Student: The target is a bacterial HEAT repeat domain-containing protein, or possibly one domain of it. Its site is mostly helical, and the binder is a 72-residue minibinder with four helices.

The target sequence is: MRIWQCLFKGLDWDSRIEAHQLKIVQRTKKDIRLFQLWKKSPYIEVRIAAIYKLKNQEMLSRIAQTEHVDELRYEAVRKLTDKTLLAKIAIEDESDYIRHVAHRKYACRKGVNLWDASEMDADAEKVLSAIIERNAHLHFLATGQRADEEWW

The starting binder is: MDAFLQFAELVADDPEDRKETVELLREMLAEATDPKVRAALKELIEVYANPDLSVEEMQRRIFEYYDRHLAQ

A model of the two together, with the target as the first chain:
Amino acid sequence: MRIWQCLFKGLDWDSRIEAHQLKIVQRTKKDIRLFQLWKKSPYIEVRIAAIYKLKNQEMLSRIAQTEHVDELRYEAVRKLTDKTLLAKIAIEDESDYIRHVAHRKYACRKGVNLWDASEMDADAEKVLSAIIERNAHLHFLATGQRADEEWW
Amino acid sequence: MDAFLQFAELVADDPEDRKETVELLREMLAEATDPKVRAALKELIEVYANPDLSVEEMQRRIFEYYDRHLAQ
């Protein structure tokens, strides 16, 4: 069943299809299309970009509860607004990092007292910086536009 | 399972996505020199350019063409 892929190997099929799917993410305004791209695309960058652009909370909740790849699951969790689900993730998620992010979102509404930083101060700063860089990259992949000076 | 069949599912329902897929396939056809590759690309173009095909019909035609290449 892989003969189609082998037949086109000299034409950079995978690279062209990945780029095409990223253009679909960039063009579409329909959350159902983004959800299908997350679910069915074999390309990790397409899947992450689709989640990054998703707004529908029910779809994000499903991704946060079923996605096994930490990187993709994180993108869904950081966009969740359901406090009950965030509290559950803050306790149960297998990733220390995702538990921490869910806990901050559960507890914090609008920059509530940042001086009460968690016991992960130094590591949290490095992880936050990496997230900001990655969000800028994903924003560019998903929209074709560079992210400006927005809080993360 | 097969990225080819999943790709048809992703693009079948949006006319603009189909158009861009056809454009991509035509670019690949213009670069291809192997007659076997060219014939396969022409079949794919015919499938994606036909707005009347359902996803299932697209996948069936893609698979049936693949089966013919198993004769070797």
């Amino acid at each position: 069943m892989r003969i189609w892929q082998c037949l086109f190997k000299g034409l950079d099929w995978d690279s062209r299809i990945e780029a095409h799917q990223l253009k679909i993410v960039q063009r579409t305004k329909k959350d159902i299309r983004l959800f299908q791209l997350w679910k069915k695309s074999p390309y990790i960058e397409v899947r992450i970009a689709a989640i990054y652009k998703l707004k529908n909370q029910e779809m994000l909740s499903r991704i946060a509860q079923t996605e096994h790849v930490d990187e993709l699951r994180y993108e869904a969790v950081r966009k969740l607004t359901d406090k009950t689900l965030l509290a559950k993730i803050a306790i149960e998620d297998e990733s220390d990092y995702i538990r921490h992010v869910a806990h901050r979102k559960y507890a914090c509404r609008k920059g509530v007292n940042l001086w009460d930083a968690s016991e992960m101060d130094a590591d949290a700063e490095k992880v936050l910086s990496a997230i900001i860089e990655r969000n800028a990259h994903l924003h560019f992949l998903a929209t074709g536009q560079r992210a400006d000076e927005e809080w993360w | 399972m097969d990225a080819f069949l999943q790709f048809a599912e992703l693009v079948a329902d949006d006319p603009e996505d189909r158009k861009e897929t056809v454009e991509l396939l035509r670019e690949m056809l213009a670069e291809a020199t192997d007659p076997k590759v060219r014939a396969a690309l022409k079949e794919l173009i015919e499938v994606y350019a036909n707005p009347d095909l359902s996803v299932e019909e697209m996948q069936r035609r893609i698979f049936e063409y693949y089966d013919r290449h198993l004769a070797q």

How do they meet?

Tutor: The binder covers a hydrophobic patch around target Trp4, Phe8 and Trp13, while its acidic residues pair with target Arg16, Arg27, Arg33 and Lys40. These structures and every change in binding are predictions, not measurements. Each mutant is built on the working design, the best so far, and compared with it.

Student: What does Gln6Glu do to the binder?

Tutor: Predicted affinity is about unchanged. Gln6, in helix 1, only grazes target Lys40 and Pro42, and glutamate just brushes Lys40. The new charge forms no salt bridge, and the working design keeps Gln6.

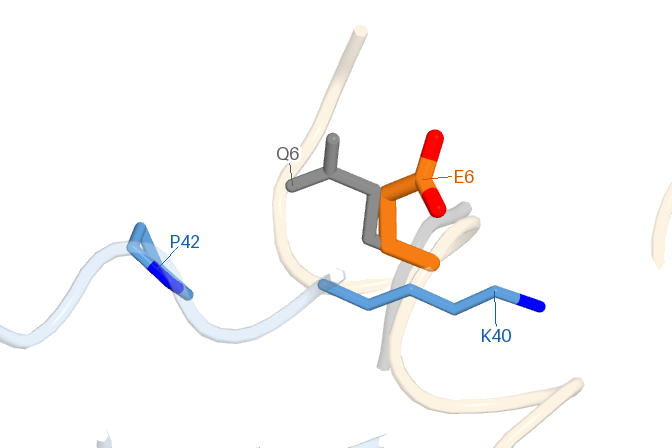
Gln6Glu near target Lys40 and Pro42, with the old side chain gray, the new one orange and target residues blue. Throughout, dashed lines are the polar contacts of just the one model drawn; the text counts only contacts that most of the models share.

Student: And Ala40Ser?

Tutor: It ranks worse. Ala40, in binder helix 3, rests against target Trp4 and Phe8. With serine the complex cannot be placed reliably, so its contacts are unknown. A hydroxyl may be costly to bury against aromatic rings.

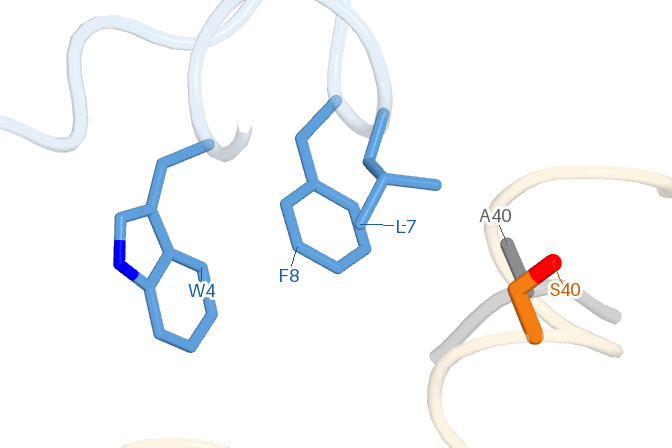
Ala40Ser beside target Trp4, Leu7 and Phe8.

Student: What happens with Ala32Arg?

Tutor: The mutant is less likely to bind, by the model. Ala32 lies in a binder loop, in faint contact with target Leu11. The arginine version has no dependable pose, so I can only suggest that a long, charged side chain fits poorly beside the hydrophobic patch.

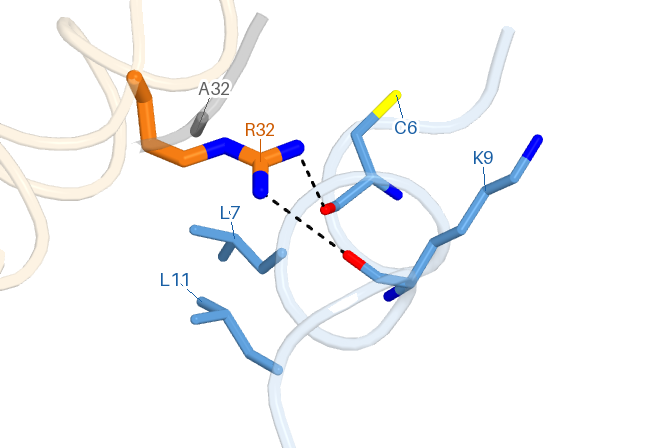
Ala32Arg with target Cys6, Leu7, Lys9 and Leu11.

Student: How about Lys36Arg?

Tutor: It ranks about level, and Lys36 stays. Either side chain at this position in binder helix 3 hardly reaches target Leu7. The charge is conserved, and little else changes.

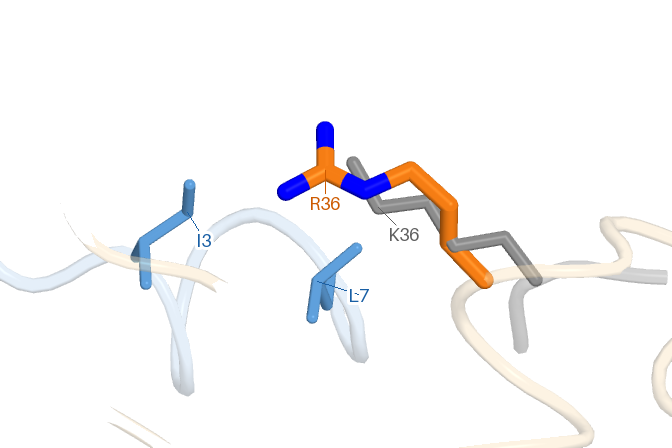
Lys36Arg near target Ile3 and Leu7.

Student: What about its neighbour, with Val37Asp?

Tutor: Predicted affinity falls. Binder Val37 nestles against target Leu7 and Phe8, while aspartate leaves the binding arrangement uncertain. A carboxylate there would probably have to shed water with no charged partner to compensate.

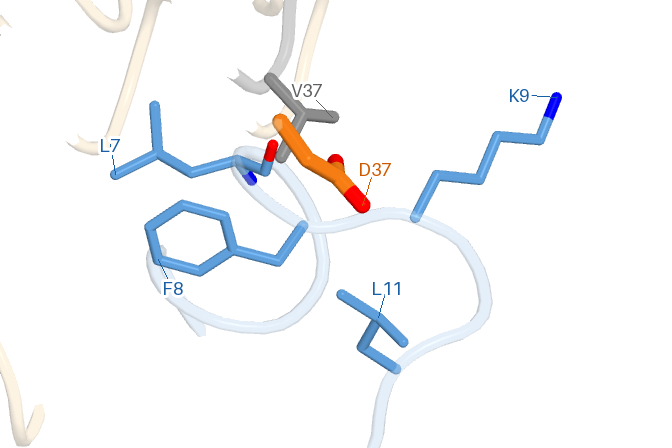
Val37Asp beside target Leu7, Phe8, Lys9 and Leu11.

Student: How does Leu25Met fare?

Tutor: The model finds it about as likely to bind. At this position in binder helix 2, neither leucine nor methionine makes lasting contact with the target. Leu25 is retained.

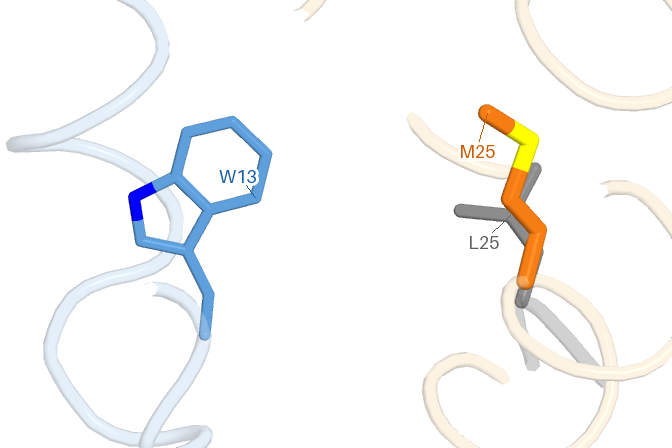
Leu25Met shown with target Trp13.

Student: And Leu10Val?

Tutor: The ranking hardly moves. Leu10, in binder helix 1, lies against target Leu37 and hydrogen-bonds through its backbone to target Arg33. Valine preserves both and also touches target Gln36. A backbone bond can survive a change of side chain, which may explain the tolerance. The working design keeps leucine.

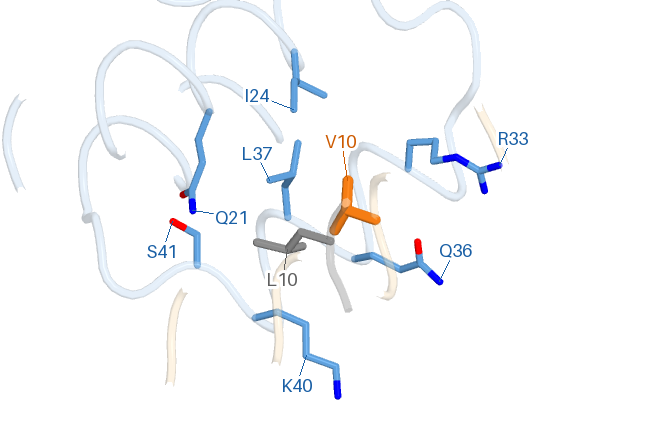
Leu10Val among target residues including Arg33, Gln36 and Leu37.

Student: What comes of Met28Leu?

Tutor: It ranks worse. Met28, in binder helix 2, fits against target Leu11, Trp13 and Arg16, and with leucine no trustworthy pose emerges. Both are hydrophobic, so shape may be the issue: methionine is unbranched and flexible, and can follow a surface that forked leucine might not.

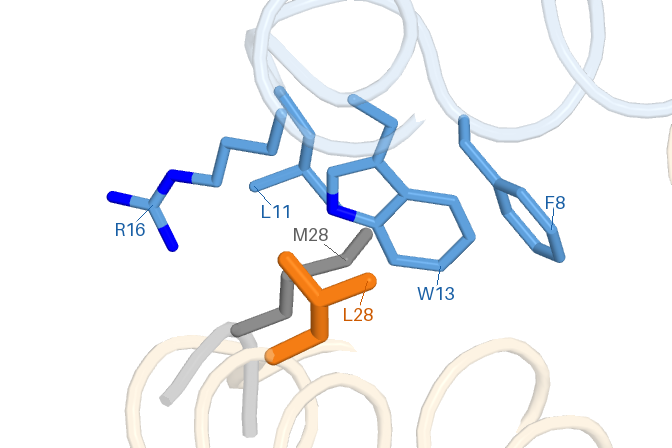
Met28Leu beside target Phe8, Leu11, Trp13 and Arg16.

Student: What does Ala3Leu do?

Tutor: Predicted affinity rises sharply, and this becomes the working design. Ala3, in binder helix 1, only skims target Pro42. Leucine reaches target Trp4, Phe8 and Ile17, and the binder shifts its pose. Binder Gln6 now hydrogen-bonds to target Gln21 and Tyr43 and rests on Pro42.

Student: Does the shift cost anything?

Tutor: Binder Phe4 leaves target Phe8, binder Phe7 leaves target His20, and binder Leu24 leaves target Arg16. The larger side chain's hold on the hydrophobic patch, together with the new hydrogen bonds, seems to outweigh those losses.

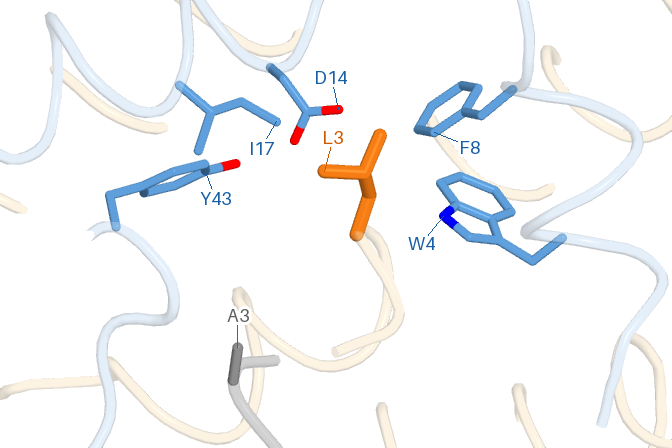
Ala3Leu with target Trp4, Phe8, Asp14, Ile17 and Tyr43, the old binder laid onto the new pose.

Student: With Leu3 in place, what about Gln6Pro?

Tutor: The mutant is less likely to bind, by the model. Proline still touches target Pro42, but loses the glutamine's hydrogen bonds to target Gln21 and Tyr43 and its packing against Tyr43. It may also disturb helix 1. Binder Met1 gains a backbone hydrogen bond to target Gln5, apparently too little to compensate. The glutamate tolerated here earlier was tested before the pose shifted.

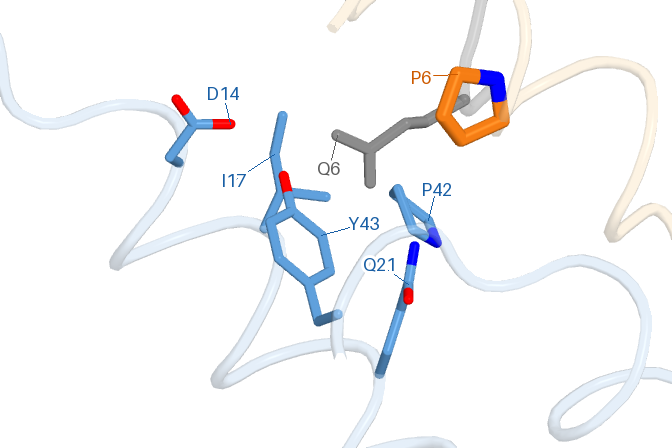
Gln6Pro among target residues including Gln21, Pro42 and Tyr43.

Student: And Glu9Ile?

Tutor: Predicted affinity drops. Glu9, in binder helix 1, forms a salt bridge with target Lys40. Isoleucine still lies against that lysine and keeps the backbone hydrogen bond to target Gln36, but cannot pair with a charge. Binder Leu10 also loses touch with Gln36 and Lys40, and binder Val11 loses its backbone bond to Gln36. The salt bridge may help seat this whole stretch.

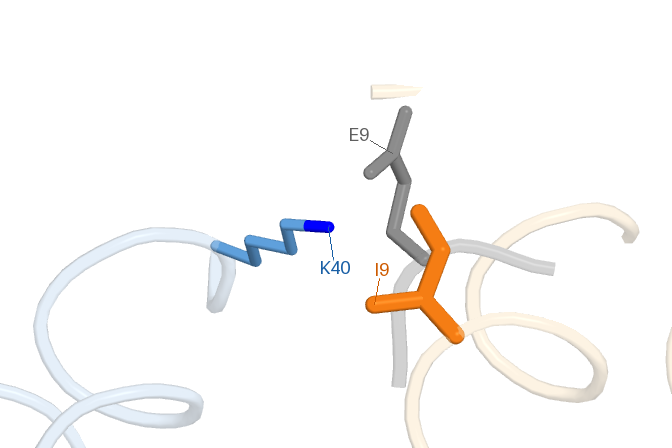
Glu9Ile beside target Lys40.

Student: How does Leu70Phe compare?

Tutor: It ranks much the same, so Leu70 remains. The leucine, in binder helix 4, touches target Trp4, and phenylalanine reaches target Ile3 as well. The contacts do not explain why that brings no gain.

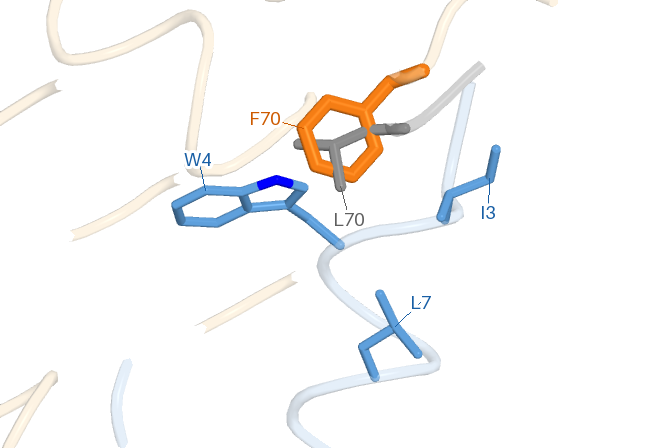
Leu70Phe near target Ile3, Trp4 and Leu7.

Student: What is the effect of Glu16Arg?

Tutor: The mutant is far less likely to bind, by the model. Glu16, in binder helix 2, lies against target Arg27. Arginine keeps that contact but brings two positive charges together, and the pose shifts. Binder Leu3 trades target Trp4 for Trp13 and Pro42, binder Phe4 regains target Phe8, and binder Gln6 loses its hydrogen bonds to target Gln21 and Tyr43. Local repulsion plausibly unsettles distant parts of the interface.

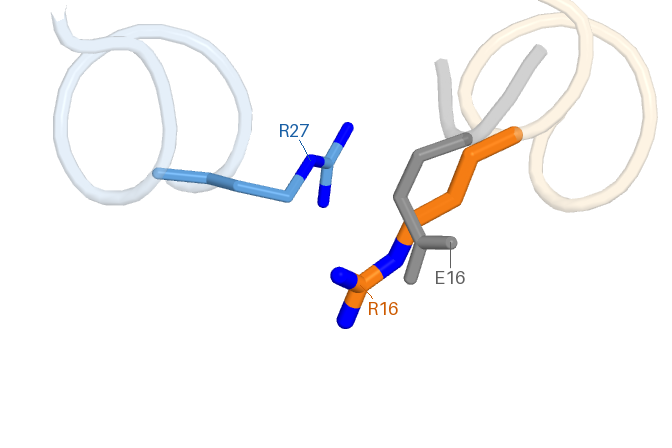
Binder Glu16Arg beside target Arg27.

Student: And Glu31Trp?

Tutor: This one ranks worse. Glu31, in binder helix 2, makes a salt bridge with target Arg16. Tryptophan settles against target Leu11 and Trp13 instead, while binder Glu27 picks up the arginine. The contacts alone do not account for the decline, though the original pairing may be better placed, or the ring too bulky.

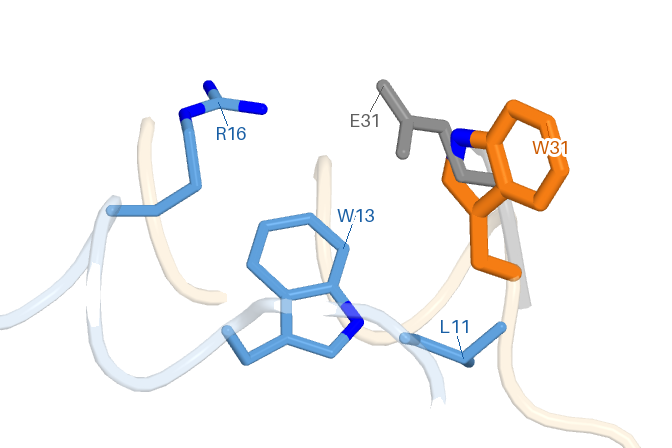
Glu31Trp with target Leu11, Trp13 and Arg16.

Student: What does Val11Pro give?

Tutor: A fall in predicted affinity. Val11, in the binder loop after helix 1, hydrogen-bonds through its backbone to target Gln36. Proline loses that bond and leans on target Ile24, Arg33 and Leu37. Binder Asp13 gains a salt bridge with Arg33, but the backbone bonds from binder Glu9 to Gln36 and binder Leu10 to Arg33 disappear, and binder Leu3 leaves target Trp4. Proline has no amide hydrogen and restricts the backbone, so it probably reshapes the loop.

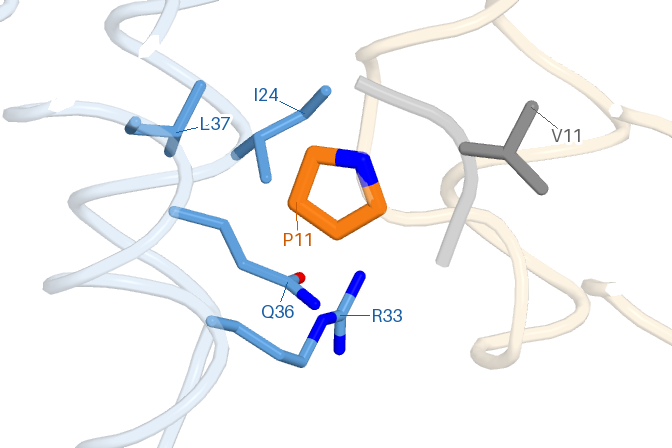
Val11Pro with target Ile24, Arg33, Gln36 and Leu37, the old binder laid onto the new pose.

Student: And Glu20Met?

Tutor: Predicted affinity rises, and the substitution joins the working design. Glu20, in binder helix 2, forms a salt bridge with target Arg27. Methionine gives that up and lies along target His20 and Lys23, whose ring and carbon chain offer surface for packing. The bridge may be dispensable because binder Asp14 and Asp17 pair with Arg27 in this mutant.

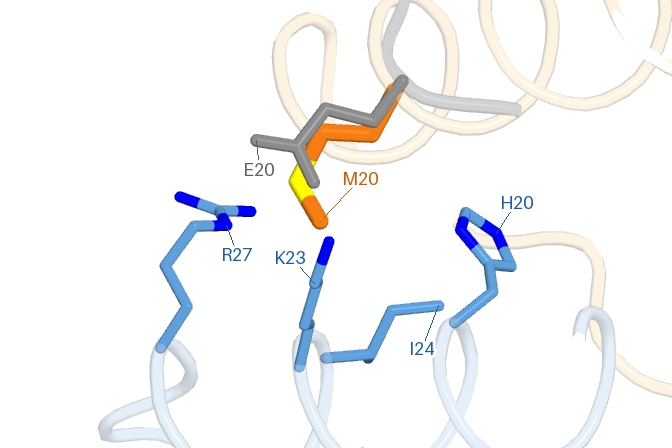
Glu20Met among target His20, Lys23, Ile24 and Arg27.

Student: Which design is best overall?

Tutor: The one with Ala3Leu + Glu20Met. It ranks far better than the start, and its interface is predicted with confidence.

Its sequence is: MDLFLQFAELVADDPEDRKMTVELLREMLAEATDPKVRAALKELIEVYANPDLSVEEMQRRIFEYYDRHLAQ

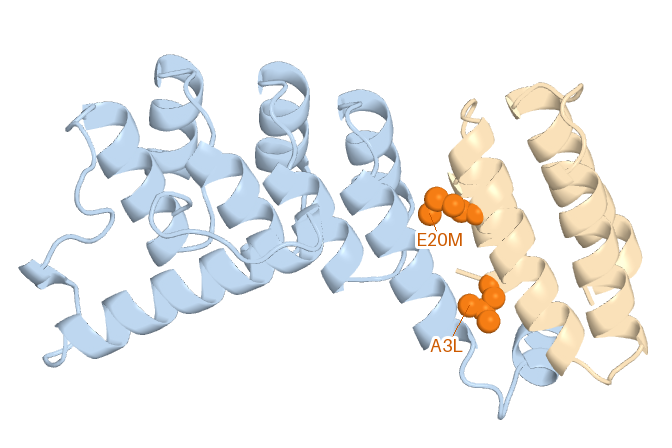
The final complex, with the target pale blue, the binder pale orange and the side chains that differ from the start as orange spheres.

Student: So what does this target want from a binder?

Tutor: The predictions favor well-fitted hydrophobic side chains over target Trp4, Phe8, Trp13 and Ile17. On the binder, that means leucine at position 3, methionine at 28, valine at 37 and small alanines at 32 and 40. Methionine at 20 adds packing against target His20 and Lys23.

They also favor polar partners around that patch: binder Gln6 for target Gln21 and Tyr43, binder Glu9 for target Lys40, binder Glu31 for target Arg16, and binder Asp14, Glu16 and Asp17 near target Arg27. The binder backbone from 9 to 11 should stay free to hydrogen-bond with target Arg33 and Gln36.

By the model, the things to avoid are positive charge at binder position 16, polar or charged replacements at 32, 37 and 40, leucine at 28, proline at 6 or 11, and trading the glutamates at 9 and 31 for hydrophobic bulk. Conservative substitutions at 10, 25, 36 and 70 make little predicted difference.